Interviewer: The target is late expression factor 11 from Betabaculovirus: MILYSKHTFNNNRRVSVILSRMGIYFKLVEVLRILFDMCQHGYINETYITVFNEFPNTKYVTMEGLFTLTHMSPRRRVAVELEEWAKQLVLSVERSIHVAEFWL

The starting minibinder is: MSKTRLKLAAIIYLLKFLFKEFSGEFDEDNAKYLESKLEELVEEFEKGKDEEEIIRRMRQILVIILLAVRDNPSAYLKIKEKIKAARSSQ

Computed backbone of the complex, before any changes:
């Protein structure tokens, strides 16, 4: 069971997110565009990469994979901002699950 | 139809209403995904899927809506009041 949603990181940048029983996942290409120049891509170990059957042509990264990429990024300000954004998103997800269970 | 199924039907209607009410909070891809999940929910409800499964799907849809409006306190109050009303209507 998975749940797809898209969230705004800043005014013009959005990140696709998948919620699963195993955790929260971020769309790899969208993270790379935020963190690296168009001609540069950060290397990431395939152990952090998942492809979901519901989205078979799209790579997603774990939270650990996200932090690996932010630590590699030369864009230091946006990398710190993306890390904080992801932490806050996790808290919002946890709260929303709790609220939905309480109200329904 | 049982009283429990009537309450489930009311909540399904409410979720469809909330989807439309807060449509400006979703981009096109997110709206398409959510609309598909709402259609699946209606189909499963009409097939007579067990109530626990229907509630699970309702919660999933509500999670996405709550995330989309997470910075809007008036939206939380509106959603809470409408869910309360839908659960108490018979």
């Amino acid at each position: 069971m998975i749940l797809y949603s898209k969230h705004t990181f800043n005014n013009n940048r959005r990140v696709s997110v998948i919620l699963s029983r195993m955790g929260i996942y971020f769309k790899l290409v969208e993270v790379l565009r935020i963190l690296f120049d168009m001609c540069q891509h950060g290397y990431i170990n395939e152990t952090y990469i998942t492809v979901f059957n519901e989205f078979p042509n799209t790579k997603y990264v774990t939270m650990e994979g996200l932090f690996t990429l932010t630590h590699m990024s030369p864009r230091r300000r946006v990398a710190v901002e993306l890390e904080e954004w992801a932490k806050q998103l996790v808290l919002s997800v946890e709260r929303s699950i709790h609220v939905a269970e309480f109200w329904l | 139809m049982s009283k429990t199924r009537l309450k489930l039907a009311a909540i399904i209607y409410l979720l469809k209403f909330l989807f439309k009410e807060f449509s400006g909070e979703f981009d096109e891809d997110n709206a398409k995904y959510l609309e598909s999940k709402l259609e699946e929910l209606v189909e499963e409800f009409e097939k007579g899927k067990d109530e626990e499964e229907i509630i699970r799907r309702m919660r999933q849809i509500l999670v996405i809506i709550l995330l989309a409006v997470r910075d809007n306190p008036s939206a939380y109050l509106k959603i809470k009041e409408k869910i309360k009303a839908a659960r108490s209507s018979q």

Designer: All structures and binding effects here are predictions, not measurements, and may be mistaken.

Interviewer: What does Y33M+Q60N+R70K do to the binder?

Designer: Binder Y33 touches target L3 and Y4 and hydrogen-bonds to the Y4 backbone, Q60 meets target M1 and L3, and R70 hydrogen-bonds to target H7. The variant is inferior by the score. N60 keeps its partners, but M33 retains only Y4, and K70 just grazes H7 and S92. Losing the hydrogen bonds may be the cost.

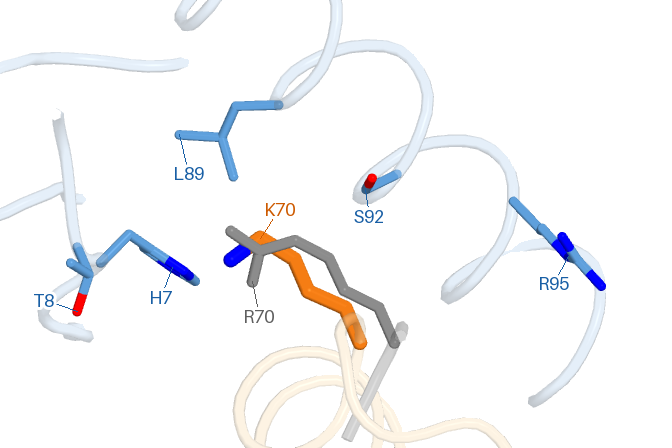
R70K near target H7, L89 and S92, with the old side chain gray, the new one orange and target residues blue. Dashes in these pictures mark polar contacts in a single prediction; only those that persist from model to model count as bonds in the text.

Interviewer: And N30R+R59F+L67A?

Designer: N30 rests on target S5 and K6. R59 lies along target A100, E101 and L104, bonding to the E101 backbone, and L67 sits among target H7, S92, V93 and S96. By the score this is far inferior, with no reliable placement of the binder. Alanine may leave a hollow where leucine fits.

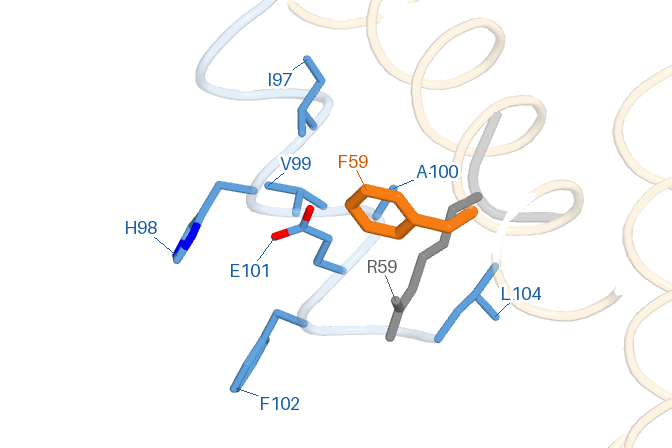
R59F overlaid on the reference pose, near target A100, E101 and L104.

Interviewer: How does L66Y+L67N+R70P fare?

Designer: L66 contacts target S96 and V99, while L67 and R70 both reach target H7. The result is far inferior by the score, and its docking is uncertain. Asparagine brings polarity to a packed site, and proline could distort the loop after the binder's third helix.

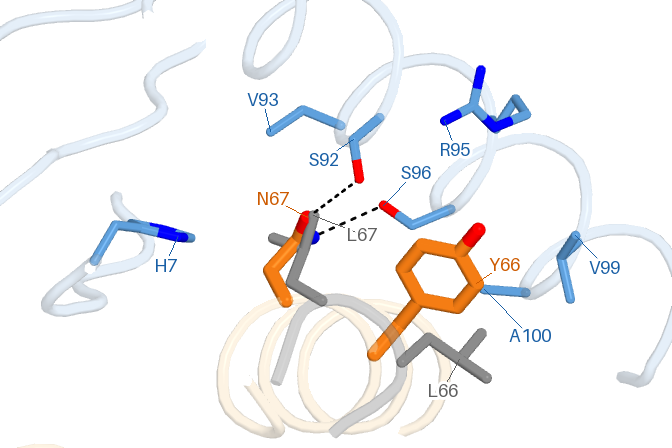
L67N and L66Y beside target H7, V93, S96 and V99.

Interviewer: What about N30L+L66S+I83A?

Designer: N30 touches target S5 and K6, L66 target S96 and V99, and I83 target W103. The score rates the variant far inferior. No dependable complex emerges, perhaps because serine and alanine offer too little nonpolar surface to the target helix.

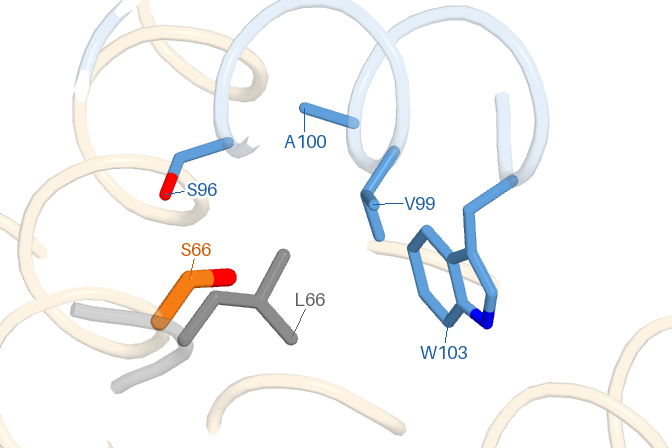
L66S with target S96, V99, A100 and W103.

Interviewer: What happens with R59M+L62A+L66I?

Designer: All lie on the third helix, where R59 and L62 share target A100 and L104, and L66 covers target S96 and V99. This one is far inferior by the score. M59 keeps its packing without the bond to target E101, A62 scarcely reaches the target, and binder Y33 loses its backbone bond. I66 adds target A100 and W103, which apparently cannot compensate.

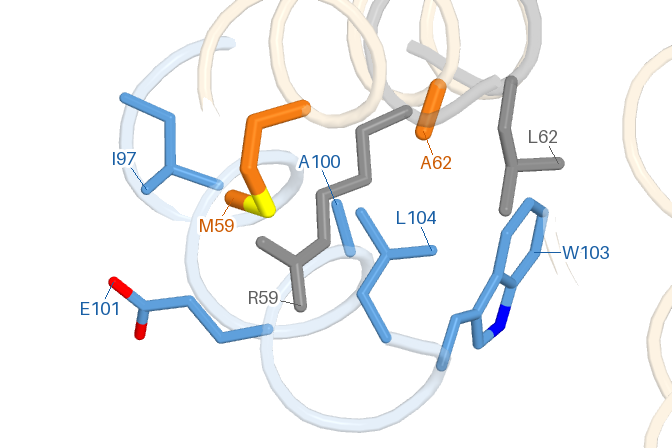
R59M and L62A near target A100, E101 and L104.

Interviewer: And R59S+L67F+R70I?

Designer: R59 bonds to the target's E101 backbone, R70 bonds to its H7, and L67 fits between H7 and the target helix. The combination is far inferior by the score and has no convincing pose. Phenylalanine may be too bulky there, and isoleucine's side chain cannot hydrogen-bond.

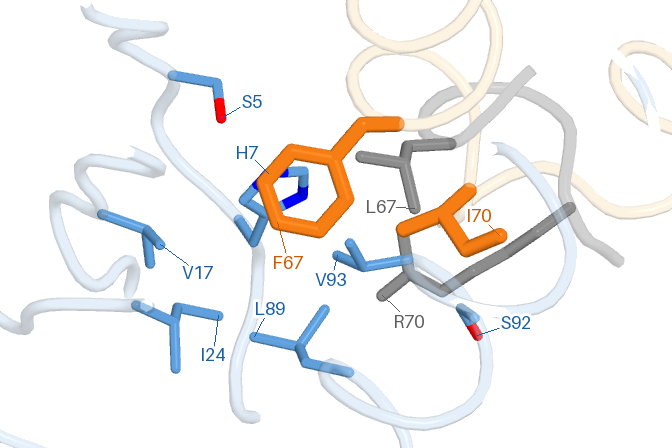
L67F and R70I among target H7, L89, S92 and V93.

Interviewer: What comes of L62Y+L67E+R70N?

Designer: L62 covers target A100 and L104, L67 reaches target V93 and its neighbours, and R70 bonds to target H7. By the score, the variant is far inferior. Its placement is unresolved, though burying a glutamate in leucine's place would plausibly be costly.

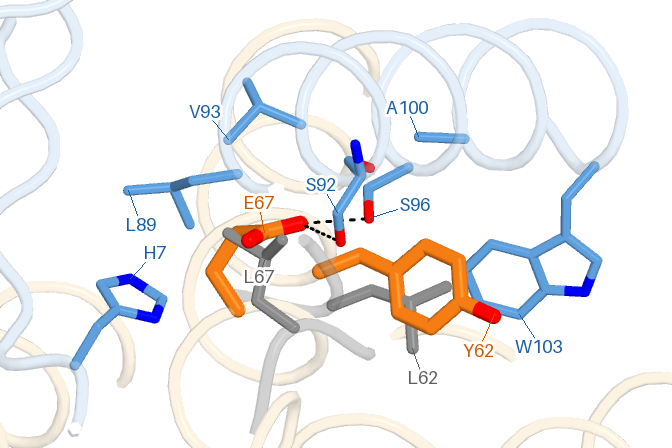
L67E and L62Y with target H7, V93, A100 and W103.

Interviewer: How about I64L+L66Q+R70K?

Designer: I64 only brushes target L3 and Y4, L66 rests on target S96 and V99, and R70 bonds to target H7. This variant is superior by the score and becomes the reference. L64 settles against L3, Q66 keeps leucine's partners while hydrogen-bonding to the S96 backbone, and K70 lies against target H7 and L89. Together these may outweigh the loss of R59's bond to target E101 and of the contacts from binder K80 and R87 to target W103. No single mutation can take the credit.

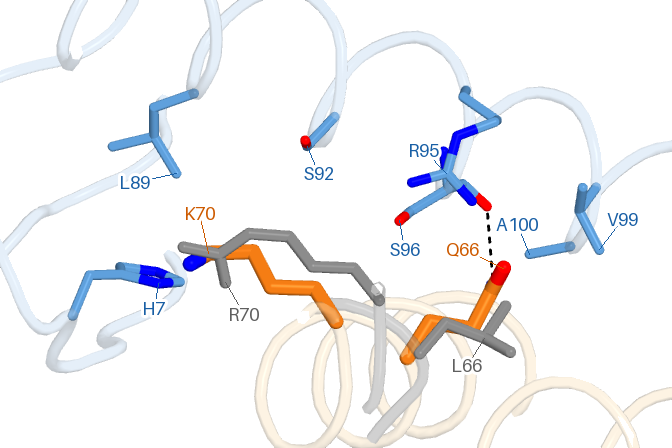
L66Q and R70K beside target H7, L89, S96 and V99.

Interviewer: From that reference, what does R56K+R59N+Y76H do?

Designer: R56 grazes target M1, R59 now bonds to the target's L104 backbone, and Y76 hydrogen-bonds to target R95. The score marks it inferior. K56 stays peripheral, N59 loses the backbone bond and target E101, and H76 has no lasting contact. The shorter side chains at 59 and 76 probably lack reach.

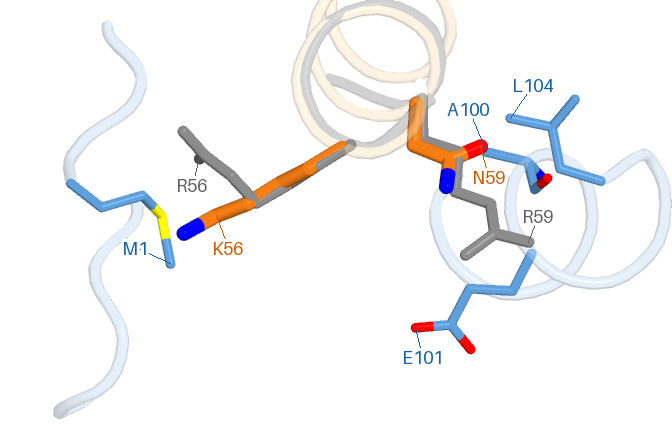
R59N and R56K near target M1, E101 and L104.

Interviewer: And R56F+K70L+Y76F?

Designer: R56 skims target M1, K70 lies on target H7 and L89, and Y76 bonds to target R95. It comes out inferior by the score. F56 gains nothing, L70 shifts to target S92, and F76 lets go of R95. That suggests the lysine's amine, the tyrosine's hydroxyl or both are useful.

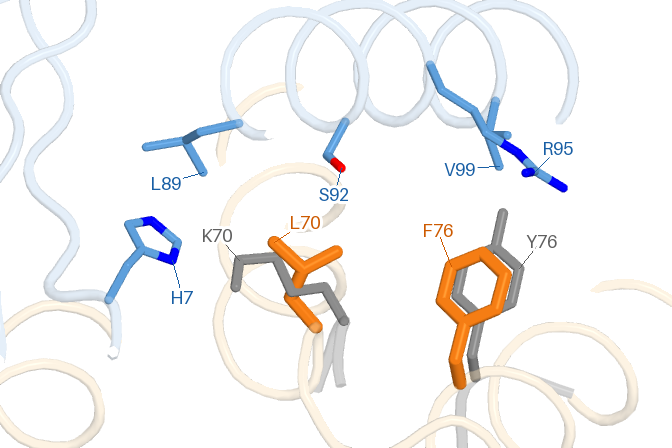
K70L and Y76F with target H7, L89, S92 and R95.

Interviewer: Where does Y33G+R56Q+L67Q land?

Designer: Y33 bonds to the target backbone at I2 and Y4, R56 is close to target M1, and L67 nestles by target H7 and V93. It is far inferior by the score, without a trustworthy pose. Glycine removes the ring and may loosen the second helix, while glutamine puts another polar group at 67.

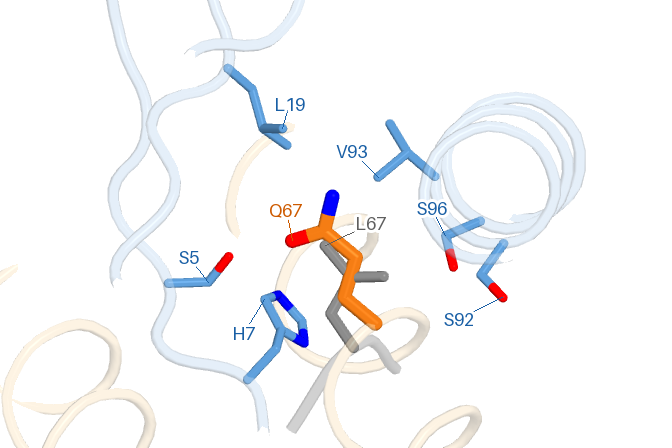
L67Q overlaid on the reference pose, among target H7, S92, V93 and S96.

Interviewer: What about D29E+Q60E+L64Q?

Designer: D29 forms a salt bridge with target K6, Q60 touches target M1 and L3, and L64 also meets L3. The score places this far inferior to the reference. E29 keeps the bridge, and both it and Q64 hydrogen-bond to target Y4. However, E60 loses M1 and Q64 loses L3, so new polar bonds may be a poor trade for nonpolar packing.

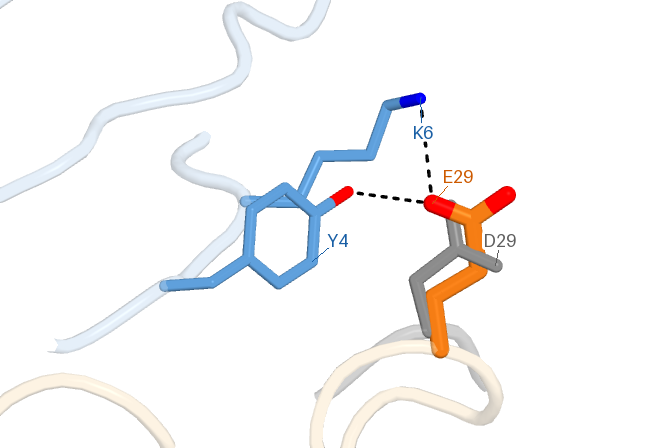
D29E beside target Y4 and K6.

Interviewer: How does D27Y+M58I+R59T compare?

Designer: D27 makes a salt bridge with target R14, M58 brushes target L104, and R59 bonds to that residue's backbone. By the score it is far inferior. Y27 contacts target K6, H7, T8 and R14, and I58 leans on L104. But the salt bridge disappears, T59 loses the backbone bond and target E101, and packing thins elsewhere, which likely outweighs the additions.

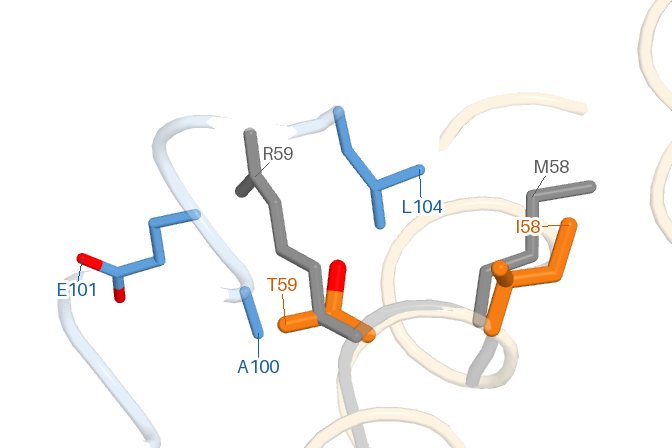
R59T and M58I near target A100, E101 and L104.

Interviewer: And E51N+I55R+I83L?

Designer: E51 has no stable target contact, I55 hardly reaches target L104, and I83 rests on target W103. The score finds this superior, so all three carry forward in the new reference. N51 and R55 remain marginal to the interface, and L83 still meets W103. Binder R87 gains hydrogen bonds to the target backbone at F102 and W103. The fourth helix may sit more favorably, though the mutated residues' own contacts don't explain the gain.

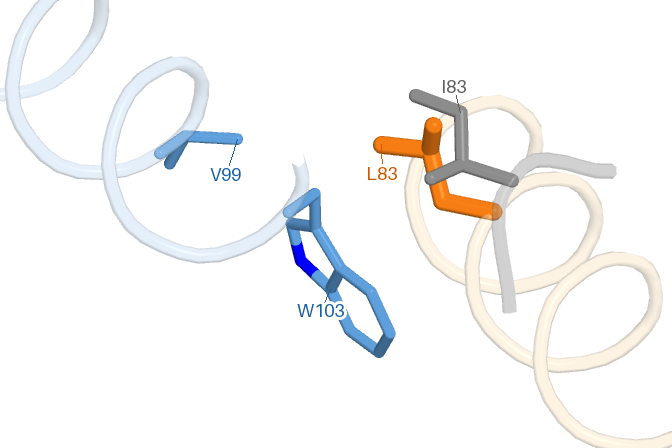
I83L with target V99 and W103.

Interviewer: What follows from Y33S+V63H+K70N?

Designer: Y33 bonds to target I2 and Y4, V63 sits on target S96 and I97, and K70 now hydrogen-bonds to target H7. The variant proves far inferior by the score, and its docking is unclear. Serine lacks tyrosine's reach, and histidine may crowd the valine's site.

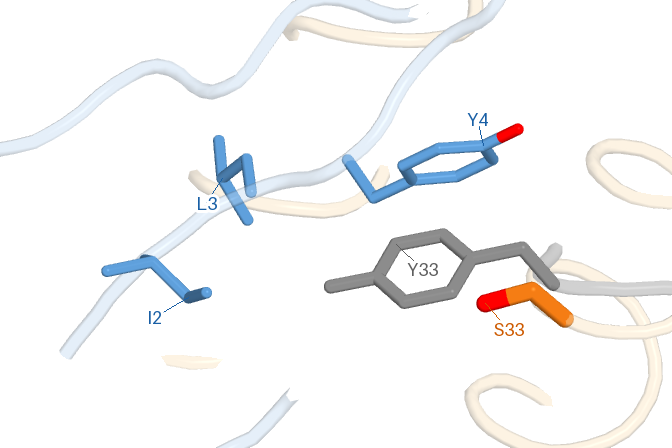
Y33S overlaid on the reference pose, beside target I2, L3 and Y4.

Interviewer: What does Q66L+R87K+S88E give?

Designer: Q66 bonds to the target backbone at S96, R87 does so at F102 and W103, and S88 has no steady partner. The score is about level, so the reference stays. L66 packs against target S96 and V99 without the bond, K87 keeps the F102 bond and W103 packing, and E88 remains unengaged. Glutamine's hydrogen bond therefore seems dispensable, at least in this combination.

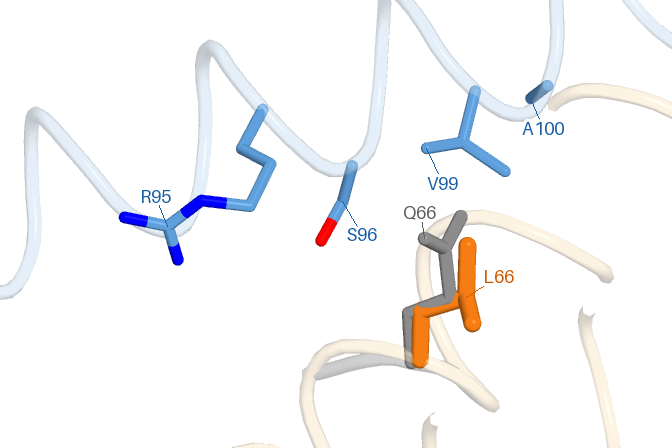
Q66L near target S96 and V99.

Interviewer: And D29R+R59E+K70R?

Designer: D29 pairs with target K6, R59 lies over target E101, and K70 bonds to target H7. This is inferior by the score. R70 preserves its bond, but R29 puts a positive charge beside K6 and E59 a negative one beside E101. Repulsion is a likely cause, along with the lost bond to target L104.

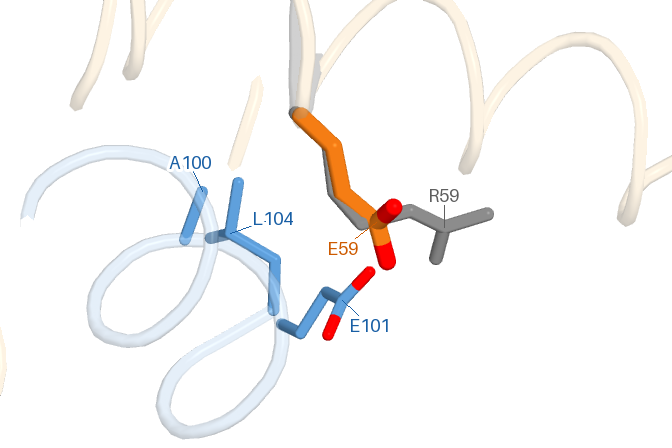
R59E with target A100, E101 and L104.

Interviewer: How about D29Y+M58L+L64F?

Designer: D29 bridges to target K6, M58 skims target L104, and L64 rests on target L3. Judged by the score, it is far inferior, and no pose is dependable. Tyrosine gives up the charge pair, and phenylalanine may not fit beside L3.

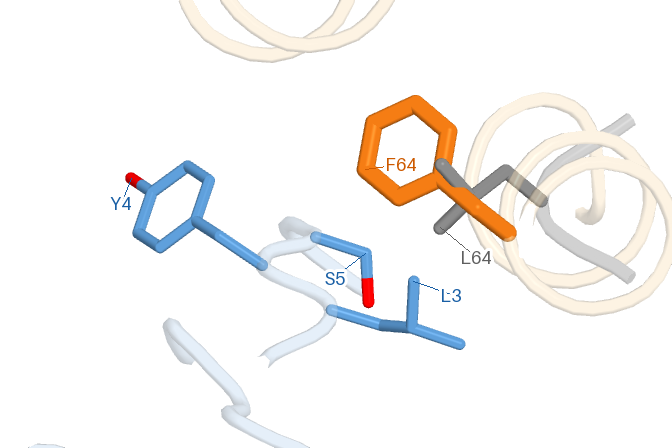
L64F beside target L3, Y4 and S5.

Interviewer: What happens with L62I+K70E+R87E?

Designer: L62 touches target A100 and L104, K70 target H7 and L89, and R87 target F102 and W103. The outcome is far inferior by the score. I62 keeps both partners, but E70 makes only glancing contact, and E87 retains packing without hydrogen bonds. Glutamate cannot donate such bonds as lysine and arginine do, which may explain the drop.

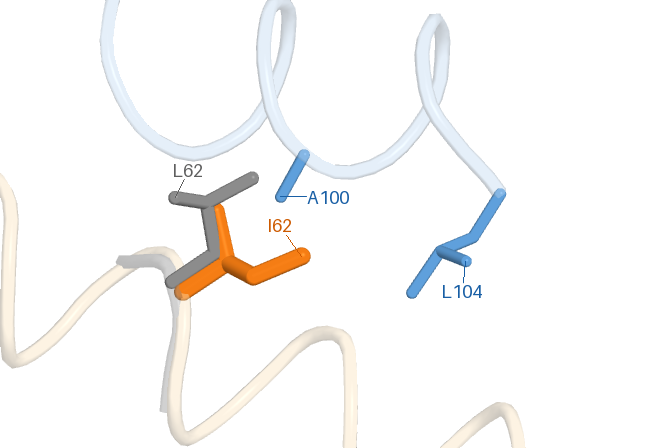
L62I near target A100 and L104.

Interviewer: Which design is best overall?

Designer: The one combining I64L+L66Q+R70K with E51N+I55R+I83L. It is far superior to the start by the score, and its interface is confidently predicted: MSKTRLKLAAIIYLLKFLFKEFSGEFDEDNAKYLESKLEELVEEFEKGKDNEEIRRRMRQILVLIQLAVKDNPSAYLKIKEKLKAARSSQ

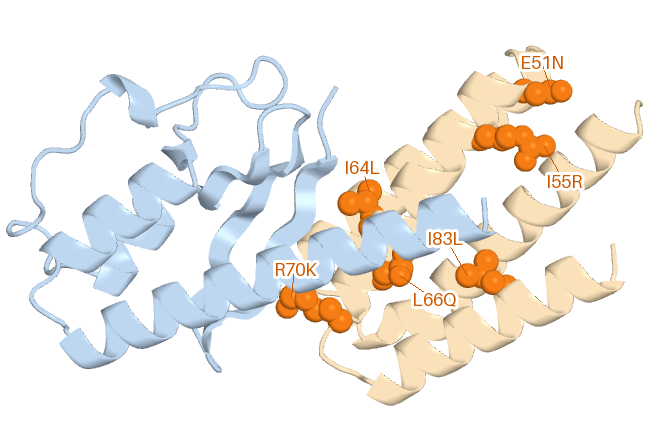
The final complex, with the target pale blue, the binder pale orange and side chains changed from the start as orange spheres.

Interviewer: What does this target want from a binder?

Designer: The predictions favor medium-sized nonpolar side chains along the target's last helix: binder L67 against V93, V63 against I97, L62 against A100 and L83 against W103. Near the target's first strand, they favor binder L64 on L3, and Y33 supplying both ring packing and backbone bonds.

Around that core, they favor acidic binder residues at 27 and 29, facing target R14 and K6. Long, positively charged hydrogen-bond donors suit 59, 70 and 87, reaching target L104, H7 and F102 respectively. Binder Y76 maintains contact with target R95, and position 66 appears to accept glutamine or leucine.

They disfavor like charges beside target K6 or E101, shortening binder R59, and small, polar or bulky replacements in the core. Every variant that replaces L67 loses a reliable pose. Because the mutations always come in groups, each preference remains an inference.